The target is a histidine phosphotransferase from Rhodobacterales, possibly a single domain of it, and the binder is a 77-residue minibinder.

Target sequence: MGTPPSPEMALMADSVNNANARIRFFRVAFGKASGGQGVPLGEVQSILRDMSLSSRIRYEFQSDSAPDRAELRTAFLALLCVEQTLPMGGEIGIRLESTGWAVTGKGPRIRQDEALWAHLSDANATSTELSPGQVQFGLLSGHLRQMGRSADISFTETSAQIAF

Starting design: QSAGASSLLKLATHSLRKSFRRAIRKIRKKAKGKSKKKKNKSSFSSSLERRLERIFAELLKAFKKGEDVDLEALLAQ

Computed backbone of the complex, before any changes:
């Protein structure tokens, strides 16, 4: 009982906690909720902290107040899109400020699939099929349309950002 | 909701499978880096991998059902 876990057992526990955090993430991102409901700031930060366990990507969330659940859902979809740009890992930060949301990925290499990202800026891009790991692009596009917003997308050699 | 639920399931399953593969890769690296004894490398690593597969399957199953999982109970097995 008081024996510290082996390094292998600690790694397994971190990996399980990471996977569970992803489940919590998806429940927030895709759970049924009316707009105008807040999500406790500590819960969001806990999810992202645990998602960083045993991961090549470190996740952060910054906001002065508890975010609206529907807006957070959209930000979480944007996070999943930005993950596609980080094949070598890195970090992704979600920031909510008075000007809106910014989801920024940073890493040693940024990959941009032009056809994939066209789903976010080109109304006619809906004909391109999305694989199971890419459906977030269609979902994000739909959520932004429902909110009456559009994505402001920018790339550098080491960063990718979706603002909305 | 049925189309959105199908997309959610596909995306979540994809994300969780990536997490599982990464975990297995890390366990194998830890076992290799510490394996100065042949039996520790092969037996212990295989046991941990099977436990992780089972836990991952339970997490995915619970997610599909919308149920919570007792992580302490899963890790204790």
């Amino acid at each position: 009982m008081g024996t510290p876990p082996s390094p292998e057992m600690a790694l397994m526990a971190d990996s399980v906690n990471n996977a569970n955090a992803r489940i919590r993430f998806f429940r927030v991102a895709f759970g049924k909720a009316s707009g105008g409901q807040g999500v406790p700031l500590g819960e969001v930060q806990s999810i992202l902290r645990d998602m960083s366990l045993s991961s090549r990507i470190r996740y952060e969330f910054q906001s002065d107040s508890a975010p609206d659940r529907a807006e957070l859902r959209t930000a979480f979809l944007a996070l999943l899109c930005v993950e596609q740009t980080l094949p070598m890992g890195g970090e992704i930060g979600i920031r909510l400020e008075s000007t809106g949301w910014a989801v920024t990925g940073k890493g040693p290499r940024i990959r941009q699939d032009e056809a994939l990202w066209a789903h976010l800026s080109d109304a006619n891009a809906t004909s391109t099929e999305l694989s199971p790991g890419q459906v977030q692009f269609g979902l994000l596009s739909g959520h932004l349309r429902q909110m009456g917003r559009s994505a402001d997308i920018s790339f550098t050699e080491t960063s990718a950002q979706i603002a909305f | 909701q049925s189309a959105g639920a199908s997309s959610l399931l596909k995306l979540a399953t994809h994300s969780l499978r990536k997490s599982f593969r990464r975990a297995i890769r890390k366990i194998r690296k830890k076992a290799k880096g510490k394996s100065k004894k042949k039996k520790n490398k092969s037996s212990f690593s295989s046991s941990l991998e099977r436990r992780l597969e089972r836990i991952f399957a339970e997490l995915l199953k619970a997610f599909k059902k919308g149920e919570d999982v007792d992580l302490e109970a899963l890790l204790a097995q």

The binder's first helix lies against a mostly nonpolar patch that includes target Phe26, Phe30 and Val135. Its second and third helices follow the target helix running from Glu8 to Arg27, and the loop between them meets target Arg27. Every structure and outcome here is a computed prediction, with no binding measurement behind it.

Each round makes swaps in the parent, the best design so far, and is compared with it. Swaps always refer to the binder.

What does Leu11Pro/Leu75Tyr do? Binder Leu11 nestles among target Phe26, Leu80, Gly133, Val135 and Gln136, while Leu75 rests on target Ala13 and Val16.

Result: The design ranks worse and is set aside. Pro11 retains only target Val135, while Tyr75 keeps the old contacts and adds hydrogen bonds to target Asn17 and the Ala13 backbone. Proline probably underfills the pocket and strains the first helix, though the tyrosine may share the blame.

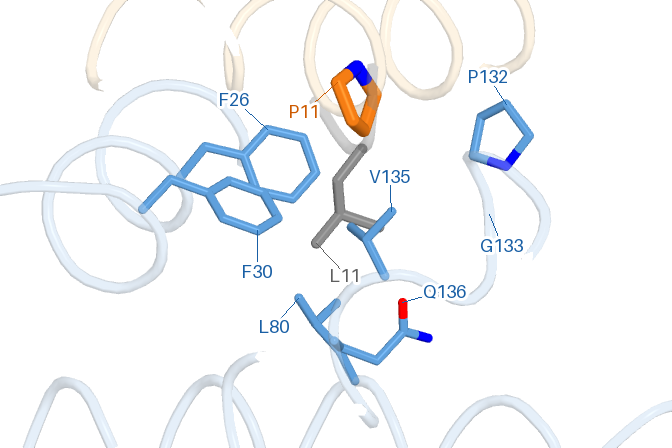
Leu11Pro near target Phe26, Leu80 and Val135, with the old side chain gray, the new one orange and target residues blue. In every panel, a dashed line is a polar contact in that particular model; the text follows the consensus of the predictions, so the two can differ.

How does Leu52Phe/Leu75His fare? Binder Leu52 only grazes target Met12 and Val16, and Leu75 lies on target Ala13 and Val16.

Result: Predicted affinity decreases sharply, so the parent stays. Phe52 settles against target Met12, Ser15 and Val16, but His75 loses Val16. A polar ring may cover that greasy spot poorly, or the phenylalanine may crowd the helices.

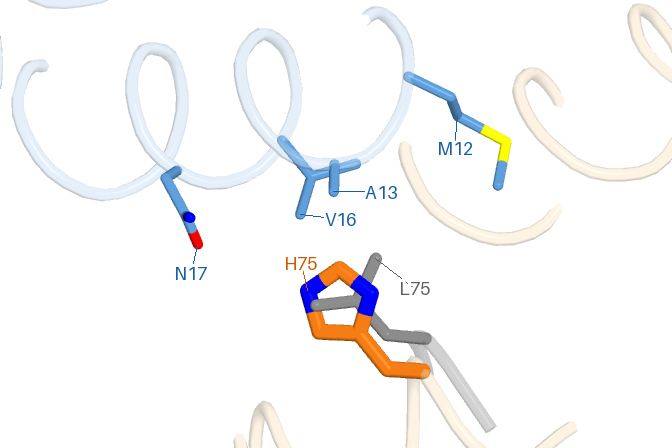
Leu75His beside target Met12, Ala13, Val16 and Asn17.

What comes of Leu16Ile/Phe44Val? Binder Leu16 touches target Ala19 and Ile23, and Phe44 leans on target Glu8.

Result: The ranking hardly moves, and neither swap is kept. Ile16 holds only target Ile23, Val44 has no lasting contact, and binder Leu52 picks up target Met12. The contact between an aromatic ring and a charged glutamate may have been worth little.

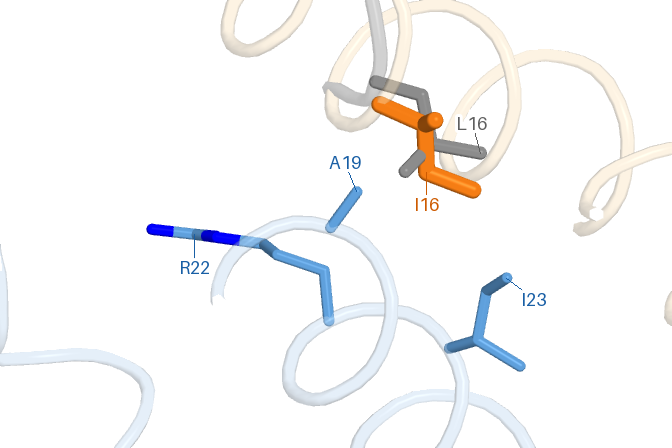
Leu16Ile with target Ala19, Arg22 and Ile23.

What happens with Leu8Tyr/Ser19Ile? Binder Leu8 sits against target Phe26 and Phe30, while Ser19 just brushes target Asn18 and Arg22.

Result: By the model, this design is more likely to bind, and it becomes the parent. Tyr8 keeps only target Phe30, while Ile19 fits against target Asn18, Ala19 and Arg22. Binder Ser15 and Lys26 lose their hydrogen bonds to target Arg22 and the Ser54 backbone, respectively. Isoleucine plausibly buries surface that serine left open, but the swaps are not tested separately.

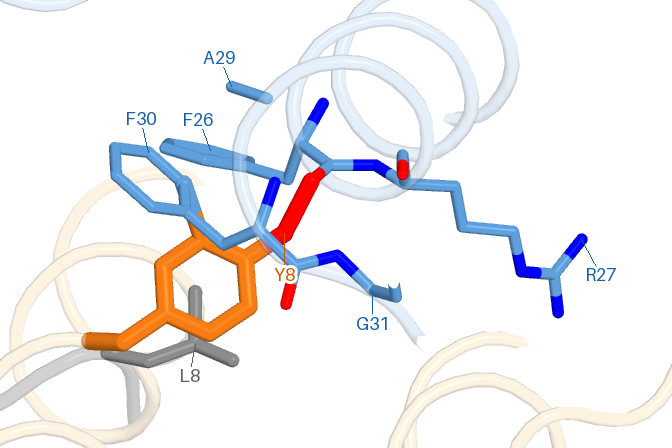
Leu8Tyr near target Phe26, Arg27 and Phe30.

Does Lys10Met/Ile19Tyr change the picture? Binder Lys10 skims target Pro132, and Ile19 covers target Asn18, Ala19 and Arg22.

Result: Predicted affinity is about level, and the parent stands. Met10 rests on target Pro132, while Tyr19 preserves the isoleucine's contacts and hydrogen-bonds to target Asn18. The site seems to have room for a ring, and the new bond may merely replace one with water.

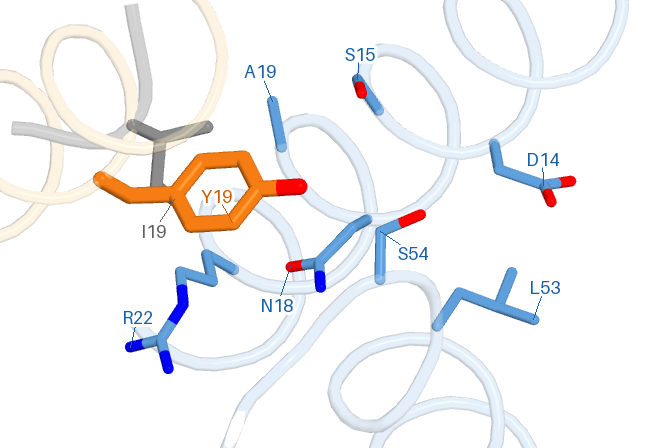
Ile19Tyr among target Ser15, Asn18, Ala19 and Arg22.

What about Ile19Thr/Ala62Trp? Binder Ile19 contacts target Asn18, Ala19 and Arg22, whereas Ala62 scarcely reaches target Arg27.

Result: The model rates this design less likely to bind, so it is dropped. Thr19 keeps target Ala19 and hydrogen-bonds to Arg22 but lets go of Asn18. Trp62 gets no real hold on target Arg27. The smaller, more polar threonine probably covers its patch less well.

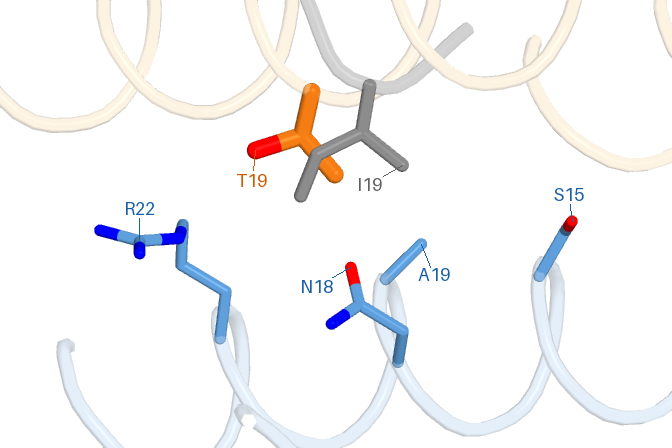
Ile19Thr facing target Asn18, Ala19 and Arg22.

Where does Ser15Leu/Arg22Lys lead? Binder Ser15 touches target Phe26, and binder Arg22 is at the fringe of target Ser54 and Arg56.

Result: The design ranks about the same and is not carried forward. Leu15 reaches target Leu80 as well as Phe26, and Lys22 finds no stable partner. Binder Leu11 loses target Phe26, so nonpolar contact may be redistributed more than increased.

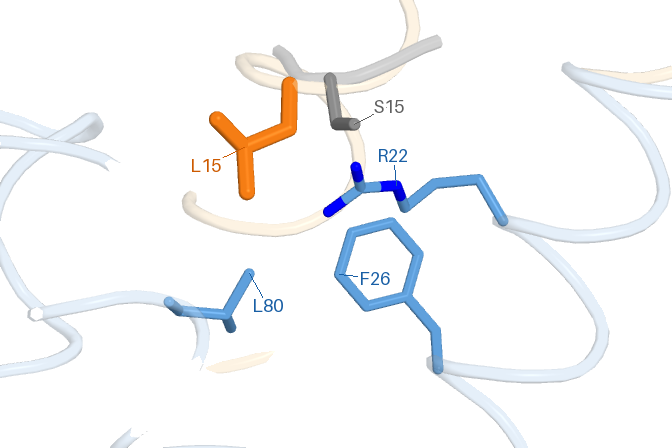
Ser15Leu with target Arg22, Phe26 and Leu80.

What is the effect of Ala23His/Glu67Tyr? Binder Ala23 makes glancing contact with target Ser15, and the backbone of Glu67 hydrogen-bonds to target Arg27.

Result: Predicted affinity is essentially unchanged, as is the parent. His23 lies against target Ser15 and Asn18 and hydrogen-bonds to both, perhaps gaining only what it costs to shed water. Tyr67 keeps the bond to target Arg27, as a backbone contact needs no particular side chain.

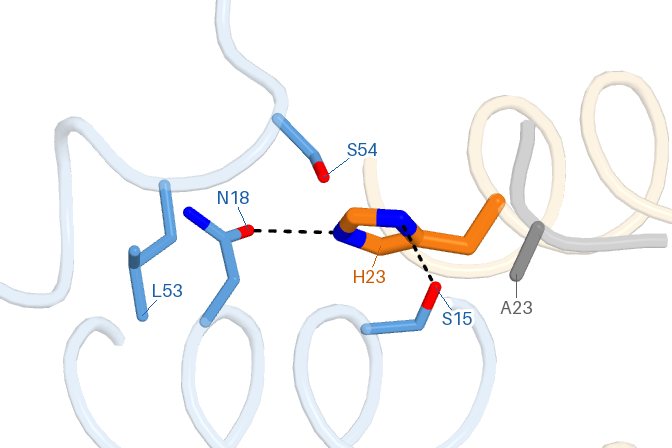
Ala23His next to target Ser15 and Asn18.

How does the design respond to Arg22Met/Leu59Lys? Binder Arg22 lightly touches target Ser54 and Arg56, while Leu59 presses against target Ile23.

Result: It ranks far worse and is discarded. Met22 has no persistent contact. Lys59 stays on target Ile23 and hydrogen-bonds to Asn20, but binder Phe63 loses target Ile23 and Leu75 loses target Ala13 and Val16. A charge in this nonpolar seam may unsettle its neighbours, although the methionine could also contribute.

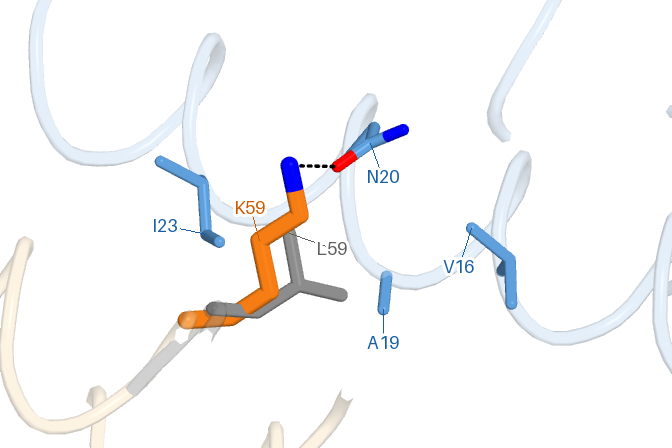
Leu59Lys near target Val16, Ala19, Asn20 and Ile23.

What follows from Leu59Phe/Leu75Asn? Binder Leu59 meets target Ile23, and Leu75 covers target Ala13 and Val16.

Result: Predicted affinity decreases, leaving the parent in place. Phe59 spreads over target Val16, Ala19, Asn20 and Ile23, while Asn75 only skirts target Ala13, Val16 and Asn17. Lost nonpolar cover at 75 is a plausible cause, and the broader ring at 59 may fit less comfortably than its contacts suggest.

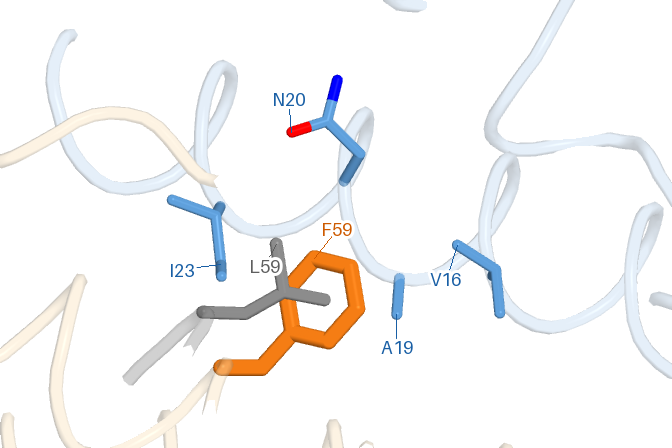
Leu59Phe against target Val16, Ala19, Asn20 and Ile23.

How does Ala12Tyr/Lys26Asp compare? Binder Ala12 sits against target Phe26, and Lys26 lies along target Leu11.

Result: The design is much less likely to bind, by the model, and goes no further. Tyr12 touches target Ile23 as well as Phe26, Asp26 still meets target Leu11, and binder Phe63 loses target Ile23. The ring may crowd a space sized for alanine, or aspartate, a poor helix former, may suit the acidic region around target Glu8 badly.

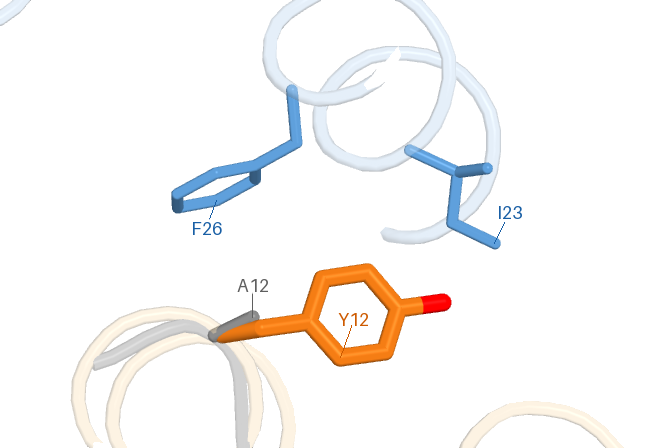
Ala12Tyr beside target Ile23 and Phe26.

What does Ile19Thr/Arg51Tyr bring? Binder Ile19 spans target Asn18, Ala19 and Arg22, and Arg51 rests on target Met12.

Result: This one ranks worse, so the parent remains. Thr19 holds only target Ala19, while Tyr51 stays on target Met12. Threonine has now accompanied a setback with different partner swaps, which suggests that position 19 needs more bulk.

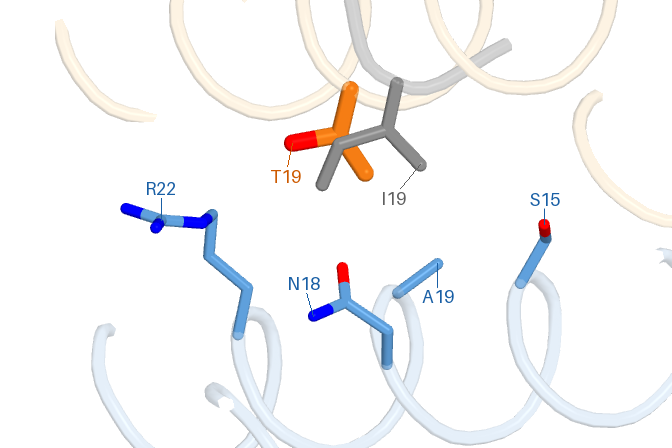
Ile19Thr with target Ser15, Asn18, Ala19 and Arg22.

How does Ser15Leu/Leu71Pro turn out? Binder Ser15 contacts target Phe26, and in the parent Leu71 touches target Val16 and Asn20.

Result: Predicted affinity increases, and both swaps pass into the new parent. Leu15 lies on target Phe26, and Pro71 keeps only target Asn20. Binder Leu16 gains target Arg22 and Phe26, Leu75 gains target Met12, and binder Leu11 gives up target Phe26. Leucine suits an aromatic neighbour, and proline may steady the start of the third helix. Since Ser15Leu brought no gain alongside Arg22Lys, the proline or the combination may matter.

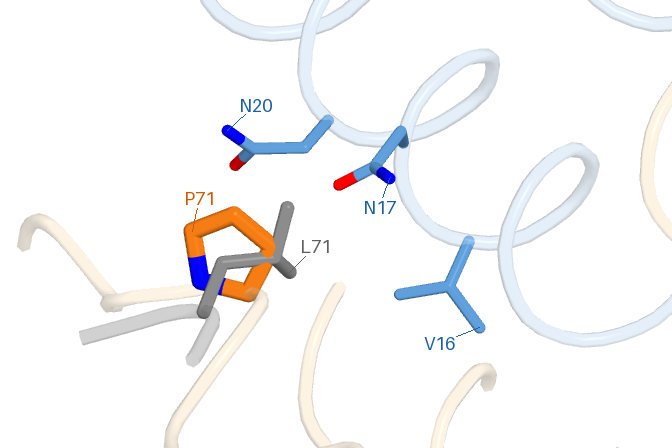
Leu71Pro near target Val16, Asn17 and Asn20.

What happens under Leu16Ile/Leu59Met? Binder Leu16 now touches target Arg22, Ile23 and Phe26, and Leu59 sits on target Ile23.

Result: The design ranks worse and is not adopted. Ile16 keeps only target Ile23, while Met59 extends across target Val16, Ala19, Asn20 and Ile23. Binder Lys30 loses target Pro7 and Glu8. Isoleucine was tolerated at 16 earlier, so either leucine has more to lose in this parent or the flexible methionine is costly.

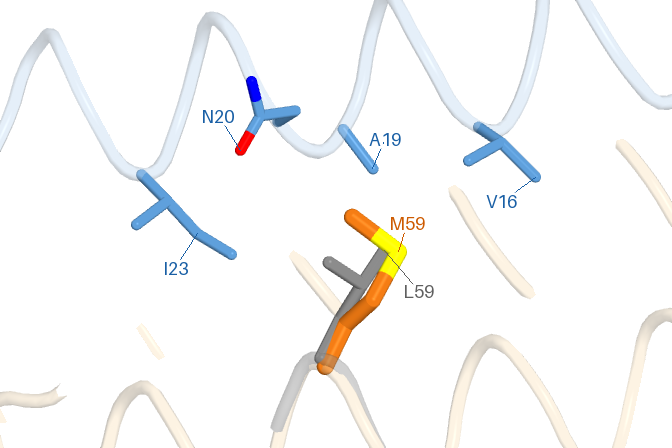
Leu59Met along target Val16, Ala19, Asn20 and Ile23.

And Leu59Lys/Phe63Tyr? Binder Leu59 and Phe63 both contact target Ile23, and Phe63 also meets target Phe26.

Result: Binding becomes less likely in the model, and the parent is retained. Lys59 stays on target Ile23 and again hydrogen-bonds to Asn20, and Tyr63 keeps the phenylalanine's contacts. Both swaps bring polar groups to a greasy surface, which may cost more than the hydrogen bond returns.

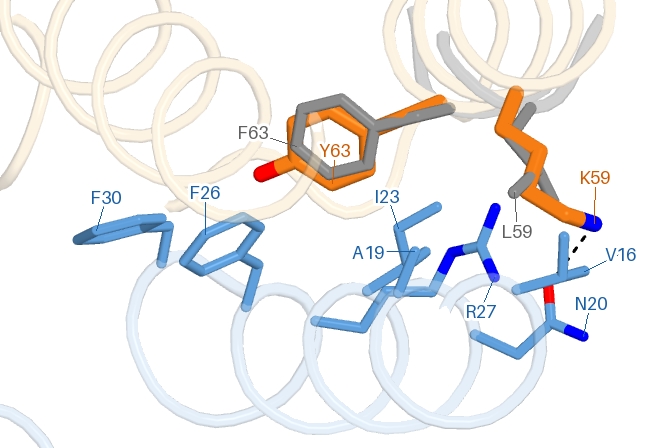
Leu59Lys/Phe63Tyr around target Asn20, Ile23 and Phe26.

What does the model make of Lys34Val/Arg51Val? Binder Lys34 forms a salt bridge with target Glu8, and Arg51 lies over target Met12.

Result: Predicted affinity decreases steeply, and the swaps are dropped. Val34 has no regular partner, Val51 still touches target Met12, and binder Lys30 loses target Glu8. Removing positive charge near that glutamate is a likely cause, and valine also tends to weaken helices.

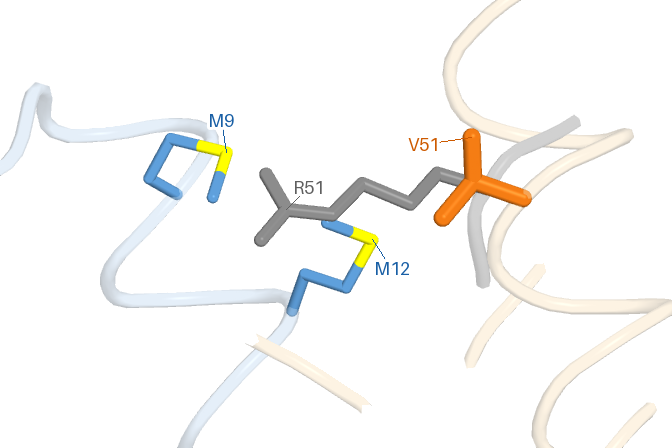
Arg51Val beside target Met9 and Met12.

How does Arg51Lys/Asp68Lys do? Binder Arg51 touches target Met12, and Asp68 makes a salt bridge with target Arg27.

Result: The ranking is much the same, so the parent holds. Lys51 keeps target Met12, Lys68 hardly meets target Arg27, and binder Leu48 gains target Met9. Lysine seems a fair substitute at 51, being similarly long and positive, and the lost salt bridge may have contributed little.

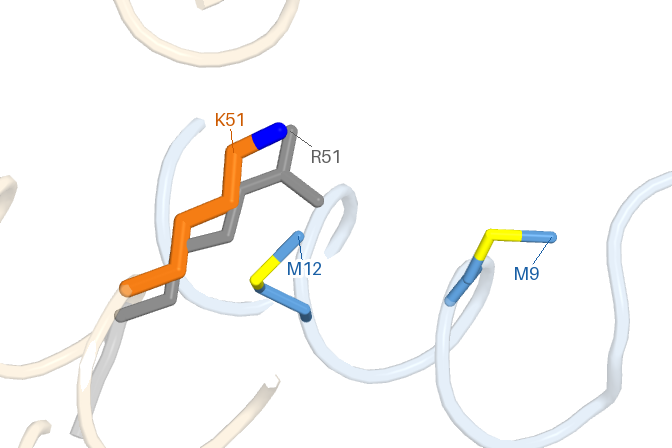
Arg51Lys with target Met9 and Met12.

The best design overall comes from round 13 and carries Leu8Tyr/Ser15Leu/Ser19Ile/Leu71Pro. It ranks better than the start, and its interface is predicted with confidence.

Final design: QSAGASSYLKLATHLLRKIFRRAIRKIRKKAKGKSKKKKNKSSFSSSLERRLERIFAELLKAFKKGEDVDPEALLAQ

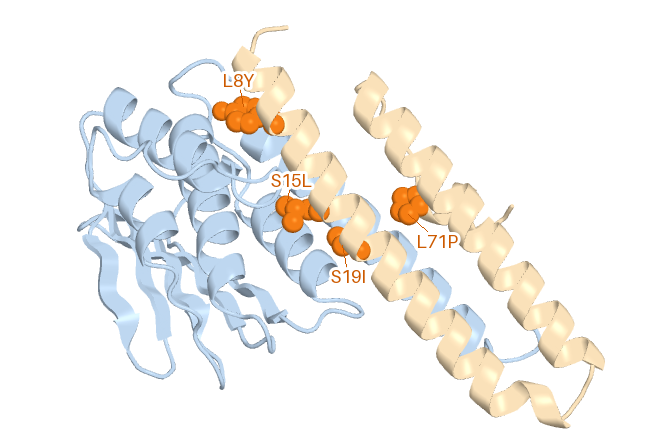
The whole final complex, with the target pale blue, the binder pale orange and side chains that differ from the start as orange spheres.

What does this target want from a binder? With the caution that all swaps came in pairs, the predictions favor nonpolar cover of target Ile23, Phe26 and Phe30, supplied by binder Tyr8, a small Ala12, Leu15, Leu16 and Phe63, with Leu11 against target Val135. Position 19 seems to need a sizeable side chain, such as isoleucine or tyrosine, over target Ala19 and Arg22. They favor leucine at 59, on target Ile23, and at 75, on target Ala13 and Val16, since every design replacing either ranks worse. Proline is accommodated at 71. Near target Glu8 and Met12, they favor long, positive side chains at binder positions 26, 34 and 51.

The predictions argue against proline at 11, a large ring at 12, threonine at 19, lysine at 59 and stripping positive charge from around target Glu8. Added side-chain hydrogen bonds bring no clear predicted gain here, and touching more target residues is no guarantee of a better rank.